The target is the DUF4174 domain-containing protein of Pelagicoccus enzymogenes.

Target sequence: MRTSNNCENLVGRRARSRLMRLGVSLFGLLFYWQSSGGDAPIASLESLQWKNRVVAYVVSSESEAAAMRTAVERWSVELADRDMLLVNLGEVEVLTEFSRSIGREERERWRQIWDLDLSSEQFVLVGKDGGAKAFQRGKLDLPALFDRIDAMPMRAAELRARRREARPE

Starting minibinder sequence: QISEEDLADFFATMEELYQEFEDKGLVESIEEAFQLVKERYEAGELDPSLFDDDELDVLDAVGGSPEAFAALMQANSQNF

No measurement enters this account; every structure and every outcome is a computed prediction.

## Mutant 1: p.Glu4Asp + p.Glu15Arg

The starting design is the first template. In its helix 1, Glu4 rests against target Pro153, while Glu15 touches target Trp50 and Met154, forms a salt bridge with Lys128 and lies near the acidic Asp83 and Glu158. If p.Glu4Asp + p.Glu15Arg is made, predicted binding is comparable, and the template is kept. Asp4 still reaches target Pro153, but Arg15 packs only against Trp50 and brings a like charge near Lys128. Binder Glu5 also loses its salt bridge to target Arg160, and binder Ala12 its contact with Met154. Relief of repulsion between acidic groups may offset these losses.

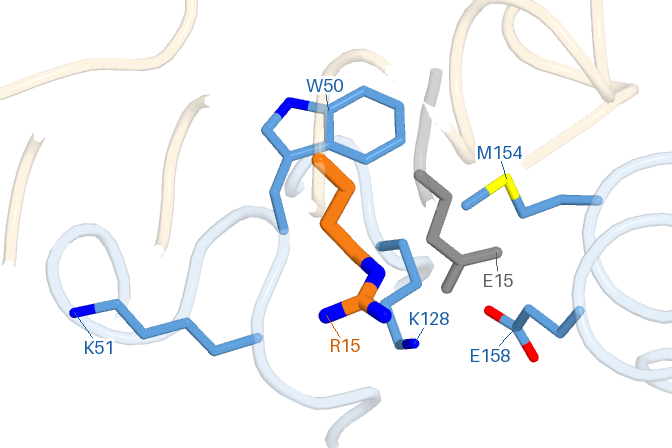
The p.Glu15Arg site, with the old side chain in gray, the new one in orange and target Trp50, Lys128, Met154 and Glu158 in blue. In every panel, a dashed line is a polar contact in that particular model; the discussion ignores those that don't recur across predictions.

## Mutant 2: p.Gln19His + p.Glu32Ser

Binder Gln19, in helix 1, only grazes target Trp50 and Lys51, and Glu32, in helix 2, has no lasting contact with the target. My expectation is that p.Gln19His + p.Glu32Ser greatly weakens binding. The mutant cannot be placed reliably on the target, and the sparse original contacts do not explain why.

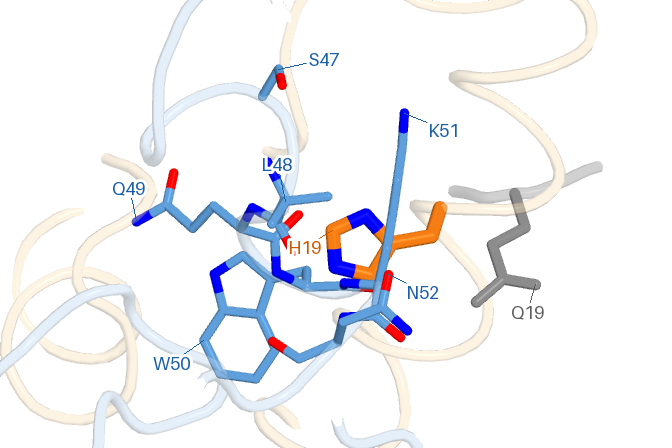
The p.Gln19His mutation laid onto the template pose, near target Gln49, Trp50 and Lys51.

## Mutant 3: p.Asp9Tyr + p.Glu28Tyr

Asp9 in binder helix 1 forms a salt bridge with target Arg160, whereas the binder's loop residue Glu28 merely brushes target Gly12 and Arg13. Relative to the template, p.Asp9Tyr + p.Glu28Tyr is predicted to weaken the association severely. No dependable complex emerges. Tyrosine cannot replace the charge that pairs with Arg160, which is a plausible cause, although the two mutations cannot be separated.

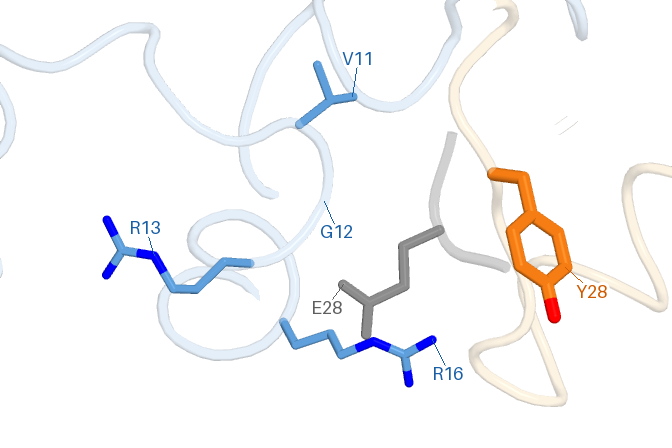
The p.Glu28Tyr mutation superposed on the template pose, beside target Gly12, Arg13 and Arg16.

## Mutant 4: p.Glu5Met + p.Phe11Trp

In binder helix 1, Glu5 lies against target Arg160 and pairs with its charge, and Phe11 packs against target Trp50. It would seem that p.Glu5Met + p.Phe11Trp leaves predicted affinity far lower. The binding mode becomes uncertain. Methionine removes a charge, and the larger indole may not fit beside Trp50; either could be responsible.

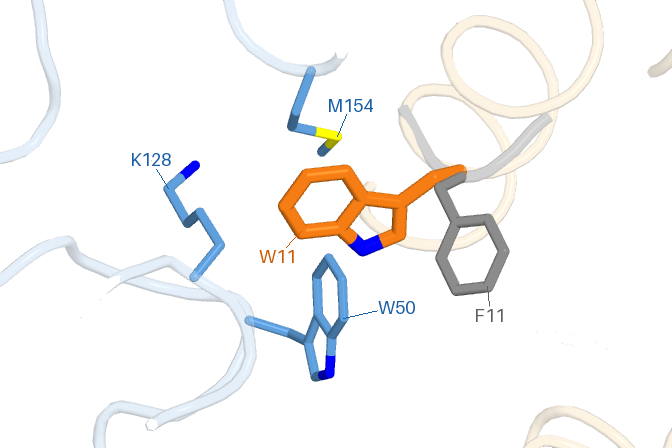
The p.Phe11Trp mutation laid onto the template pose, with target Trp50, Lys128 and Met154.

## Mutant 5: p.Phe80Met

The binder's terminal Phe80 sits against target Trp50, Asp129 and Met154, and its backbone hydrogen-bonds to that of target Lys128. With p.Phe80Met, the modelled hold of the binder on the target loosens sharply. No trustworthy pose remains. Since methionine is also hydrophobic, the site probably needs the flat, rigid shape of a ring as well as a nonpolar surface.

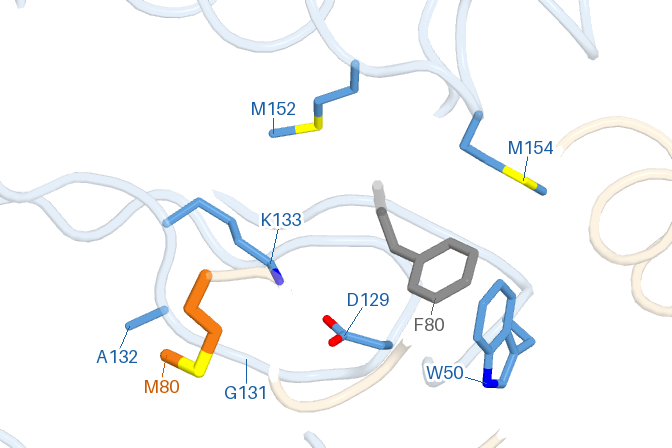
The p.Phe80Met mutation overlaid on the template pose, among target Trp50, Asp129 and Met154.

## Mutant 6: p.Leu50Thr

Binder Leu50 lies in a loop and makes no persistent contact with the target. For the p.Leu50Thr mutant, binding is predicted to deteriorate greatly. The complex is no longer well defined, yet no lost contact accounts for this. The smaller, more polar threonine may act indirectly, through its neighbours in this particular binder sequence.

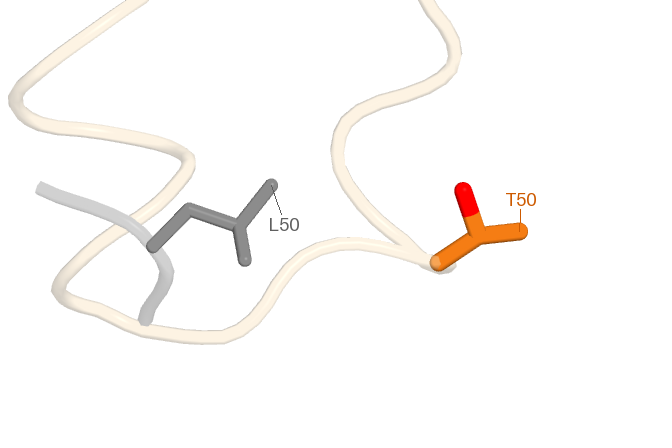
The p.Leu50Thr mutation laid onto the template pose, with no target residue close enough to draw.

## Mutant 7: p.Glu28Ser + p.Asn79Phe

Binder Glu28 skims target Gly12 and Arg13. Asn79, in binder helix 4, leans on target Pro153 and shares a backbone hydrogen bond with Met154. If p.Glu28Ser + p.Asn79Phe is made, binding is expected to be much poorer. The mutant finds no convincing placement. Phenylalanine can in principle keep a backbone bond, so the old contacts offer no clear cause, and neither mutation can be blamed individually.

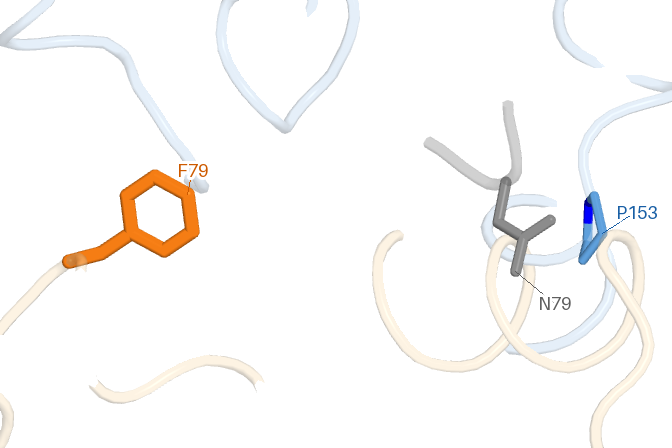
The p.Asn79Phe mutation superposed on the template pose, next to target Pro153.

## Mutant 8: p.Tyr18Trp + p.Met73Trp

Binder Tyr18 in helix 1 and Met73 in helix 4 both touch target Trp50, and Tyr18 also meets target Lys51. My guess, from the prediction, is that p.Tyr18Trp + p.Met73Trp weakens binding drastically. No reliable new contacts can be read. Two bulkier side chains converging on the same target tryptophan may overfill the space around it.

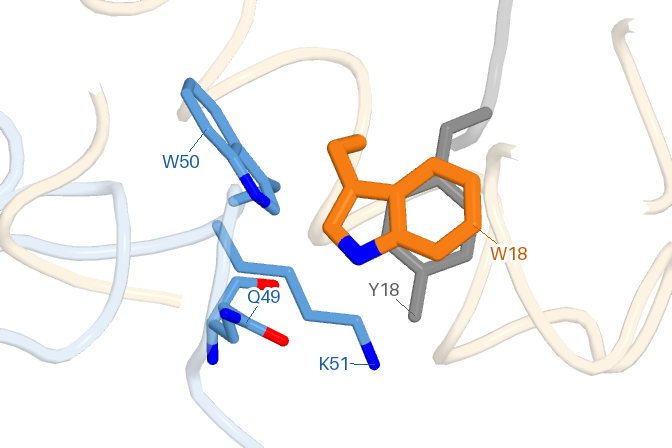
The p.Tyr18Trp mutation overlaid on the template pose, with target Gln49, Trp50 and Lys51.

## Mutant 9: p.Glu5Ala + p.Glu28Asp

Binder Glu5 forms an ion pair with target Arg160, while binder Glu28 has only a glancing contact with target Gly12 and Arg13. Relative to the template, p.Glu5Ala + p.Glu28Asp greatly weakens the computed association. The pose is unresolved. Alanine gives up both charge and reach toward Arg160, although shortening the loop side chain may also matter, since every mutant altered at position 28 fares badly.

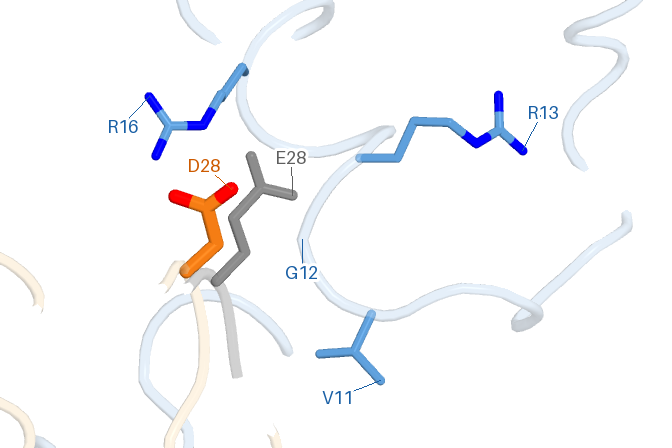
The p.Glu28Asp mutation laid onto the template pose, near target Gly12, Arg13 and Arg16.

## Mutant 10: p.Phe80Lys

Binder Phe80, as before, nestles against target Trp50, Asp129 and Met154. It would seem that p.Phe80Lys leaves modelled affinity much lower. No credible complex is obtained. Lysine might in principle pair with Asp129, but a flexible, charged chain apparently cannot replace the ring, in agreement with the methionine result.

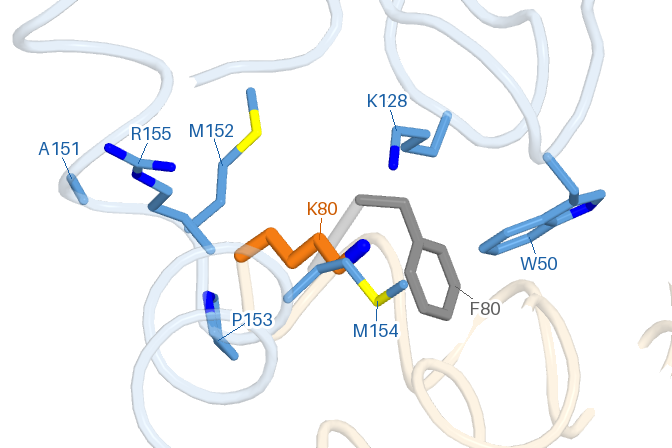
The p.Phe80Lys mutation superposed on the template pose, among target Trp50, Lys128 and Met154.

## Mutant 11: p.Glu5Gln + p.Ala8Ile

Binder Glu5 pairs with target Arg160, and Ala8, one helical turn along, sits against target Pro153. With p.Glu5Gln + p.Ala8Ile, the predicted hold on the target loosens greatly. The binder has no well-supported position. Glutamine retains the size of glutamate without its charge, and the branched isoleucine may crowd Pro153, but their effects are confounded.

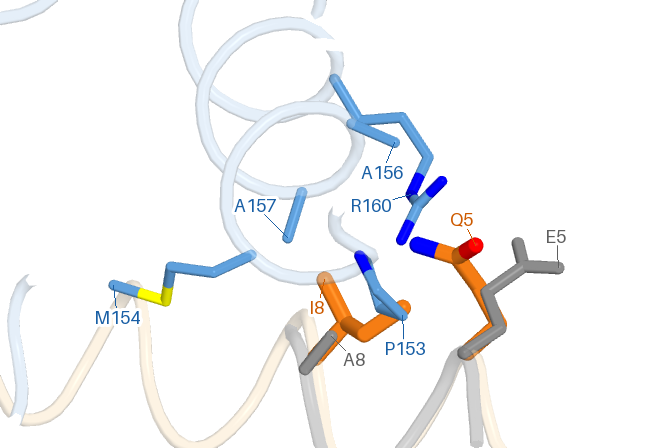
The p.Glu5Gln + p.Ala8Ile mutations overlaid on the template pose, facing target Pro153, Ala157 and Arg160.

## Mutant 12: p.Leu26Glu + p.Leu50Thr

Binder Leu26 and Leu50 both occupy loops, and neither contacts the target consistently. For the p.Leu26Glu + p.Leu50Thr mutant, predicted binding improves, and it replaces the starting design as the template. The pose shifts, although neither new residue gains a steady partner on the target. Because p.Leu50Thr alone is strongly unfavourable, p.Leu26Glu makes the difference in this background; its effect without Thr50 is unknown. The contacts do not explain the gain, which may arise from a change in the binder's own conformation.

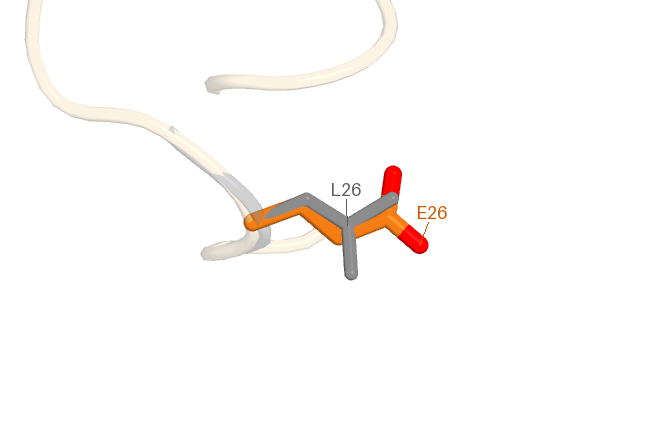
The p.Leu26Glu site, with the old binder laid onto the new pose and no target residue near enough to draw.

## Mutant 13: p.Glu5Tyr

In the new template, binder Glu5 still lies along target Arg160 and forms a salt bridge with it. If p.Glu5Tyr is made, binding is predicted to be far poorer. Tyr5 keeps the packing but loses the ion pair, the pose moves, and binder Ala12 parts from target Met154. A preference for an acid fits every substitution at position 5. However, mutant 1 loses the same two contacts at no evident cost, so the salt bridge is unlikely to be the whole explanation.

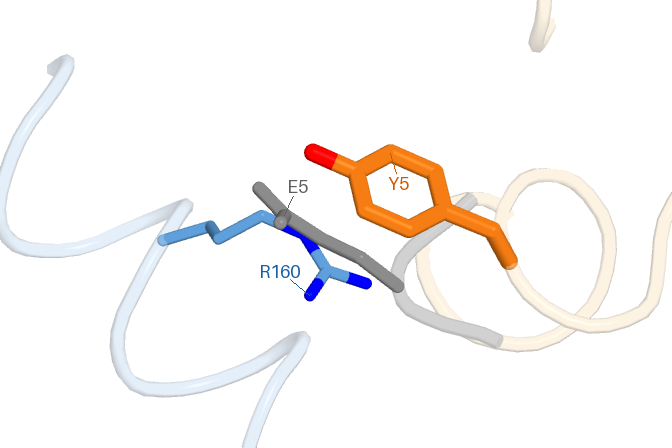
The p.Glu5Tyr mutation beside target Arg160.

## Mutant 14: p.Phe11Gly + p.Ser77Asn

Binder Phe11 touches target Trp50, and Ser77 in binder helix 4 hydrogen-bonds through its backbone to target Lys133. I expect that p.Phe11Gly + p.Ser77Asn weakens binding severely. The arrangement of the complex is left in doubt. Glycine removes the ring and tends to destabilize helices, making it the likelier cause, though a contribution from Asn77 is not excluded.

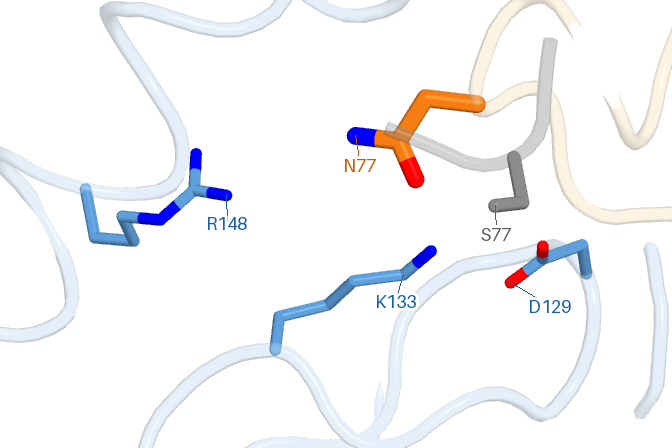
The p.Ser77Asn mutation laid onto the template pose, with target Asp129, Lys133 and Arg148.

## Mutant 15: p.Phe11Ala + p.Glu15Asp

Binder Phe11 and Glu15 both border target Trp50, and Glu15 also touches target Met154 and pairs with Lys128. Relative to the template, p.Phe11Ala + p.Glu15Asp is computed to weaken the association greatly. No secure pose is found. Both side chains become shorter, which could uncover Trp50 and draw the carboxylate away from Lys128.

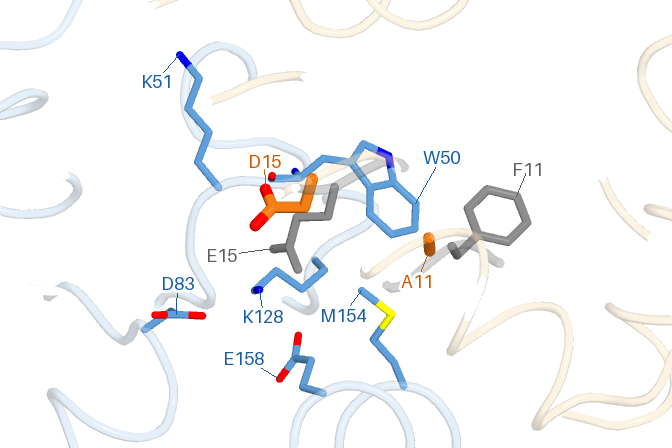
The p.Phe11Ala + p.Glu15Asp mutations superposed on the template pose, near target Trp50, Lys128 and Met154.

## Mutant 16: p.Glu20Ala

Glu20 belongs to binder helix 1 but has no stable partner on the target. It would seem that p.Glu20Ala leaves predicted affinity far lower. The mutant cannot be positioned with any certainty. Alanine generally suits a helix, and the contacts leave this result unexplained.

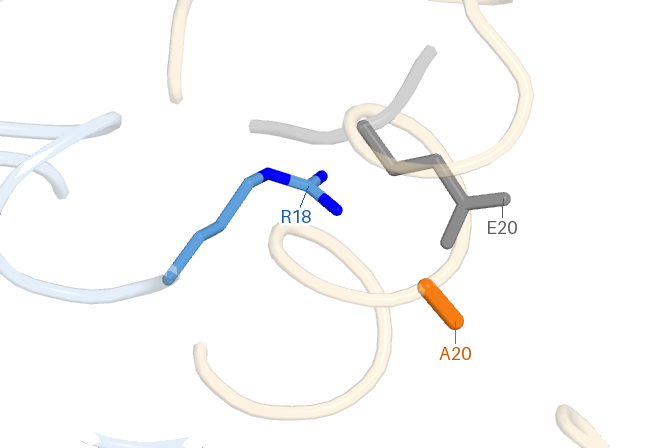
The p.Glu20Ala mutation overlaid on the template pose, with target Arg18.

## Mutant 17: p.Tyr18Phe + p.Asn79Phe

Binder Tyr18 lies against target Trp50 and Lys51, while binder Asn79 touches target Pro153 and bonds backbone to backbone with Met154. With p.Tyr18Phe + p.Asn79Phe, the modelled hold on the target tightens, and this mutant becomes the template. In the shifted pose, Phe18 packs against Trp50 alone and Phe79 keeps both interactions of the asparagine. Binder Gln19 gains a hydrogen bond to the backbone of target Trp50, and binder Glu15 is no longer near target Asp83.

An aromatic face may suit the nonpolar ring of target Pro153. Yet Phe79 also occurs in the unfavourable mutant 7, so any benefit depends on context, and the credit belongs to the pair.

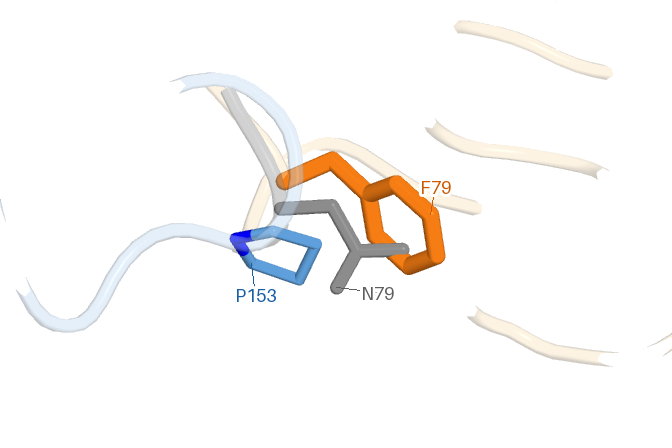
The p.Asn79Phe mutation next to target Pro153, with the old binder laid onto the new pose.

## Mutant 18: p.Ala12Tyr

In this template, Ala12 of binder helix 1 touches only target Ala157. For the p.Ala12Tyr mutant, binding is predicted to improve, and the mutation is retained. The pose adjusts, and Tyr12 lies across target Met154, Ala157, Glu158 and Ala161. The ring probably helps by covering successive turns of a target helix that a methyl group cannot span.

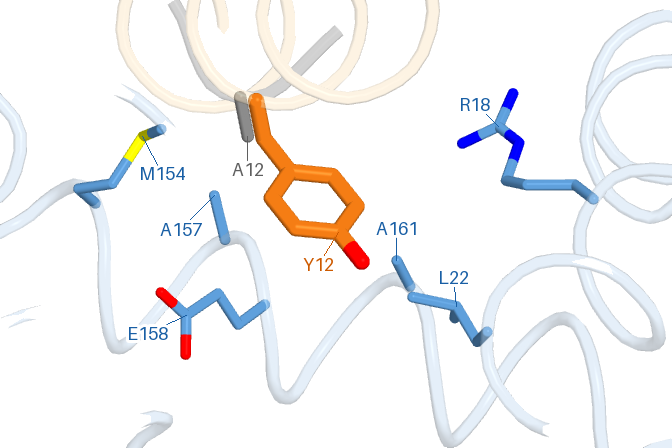
The p.Ala12Tyr mutation with target Met154, Ala157, Glu158 and Ala161.

## The resulting design and the preferences of the target

The best design is mutant 18, which carries p.Ala12Tyr + p.Tyr18Phe + p.Leu26Glu + p.Leu50Thr + p.Asn79Phe. It is predicted to bind far better than the starting design, and its interface is modelled with confidence.

Final sequence: QISEEDLADFFYTMEELFQEFEDKGEVESIEEAFQLVKERYEAGELDPSTFDDDELDVLDAVGGSPEAFAALMQANSQFF

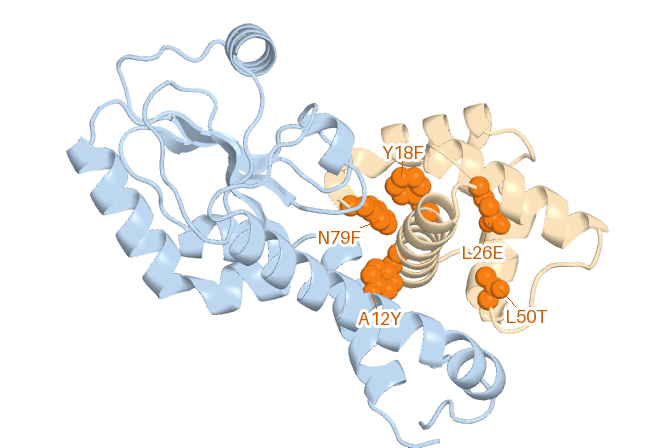
The whole final complex, with the target in pale blue, the binder in pale orange and the side chains that differ from the start as orange spheres.

The predictions favour a binder that surrounds target Trp50 with well-fitted, mostly nonpolar side chains, here Phe18, Ile30, Met73 and Phe80. Single mutations give the clearest support for aromatic rings at binder position 80 and at position 12, where tyrosine covers the target helix from Met154 to Ala161. Target Pro153 is met by binder Glu4, the small Ala8 and the aromatic Phe79. Backbone hydrogen bonds from binder positions 77, 79 and 80 reach target Lys133, Met154 and Lys128, respectively.

Around this centre, the favoured design sets acids against the target's basic residues: binder Glu5 and Asp9 with Arg160, Glu15 with Lys128, Glu22 with Lys51, and Asp23 with Arg21. Binder Gln19 adds a hydrogen bond to the backbone of target Trp50.

Within the binder, the predictions argue against flexible replacements for Phe80 and uncharged replacements for Glu5. On the weaker evidence of double mutants, they also discourage changing Phe11, enlarging Ala8, replacing Asp9 or Glu28, and placing tryptophans at positions 18 and 73. Residues with no steady target contact, such as those at binder positions 20, 26 and 50, should not be assumed neutral, and their mutations are best judged in the sequence that will carry them.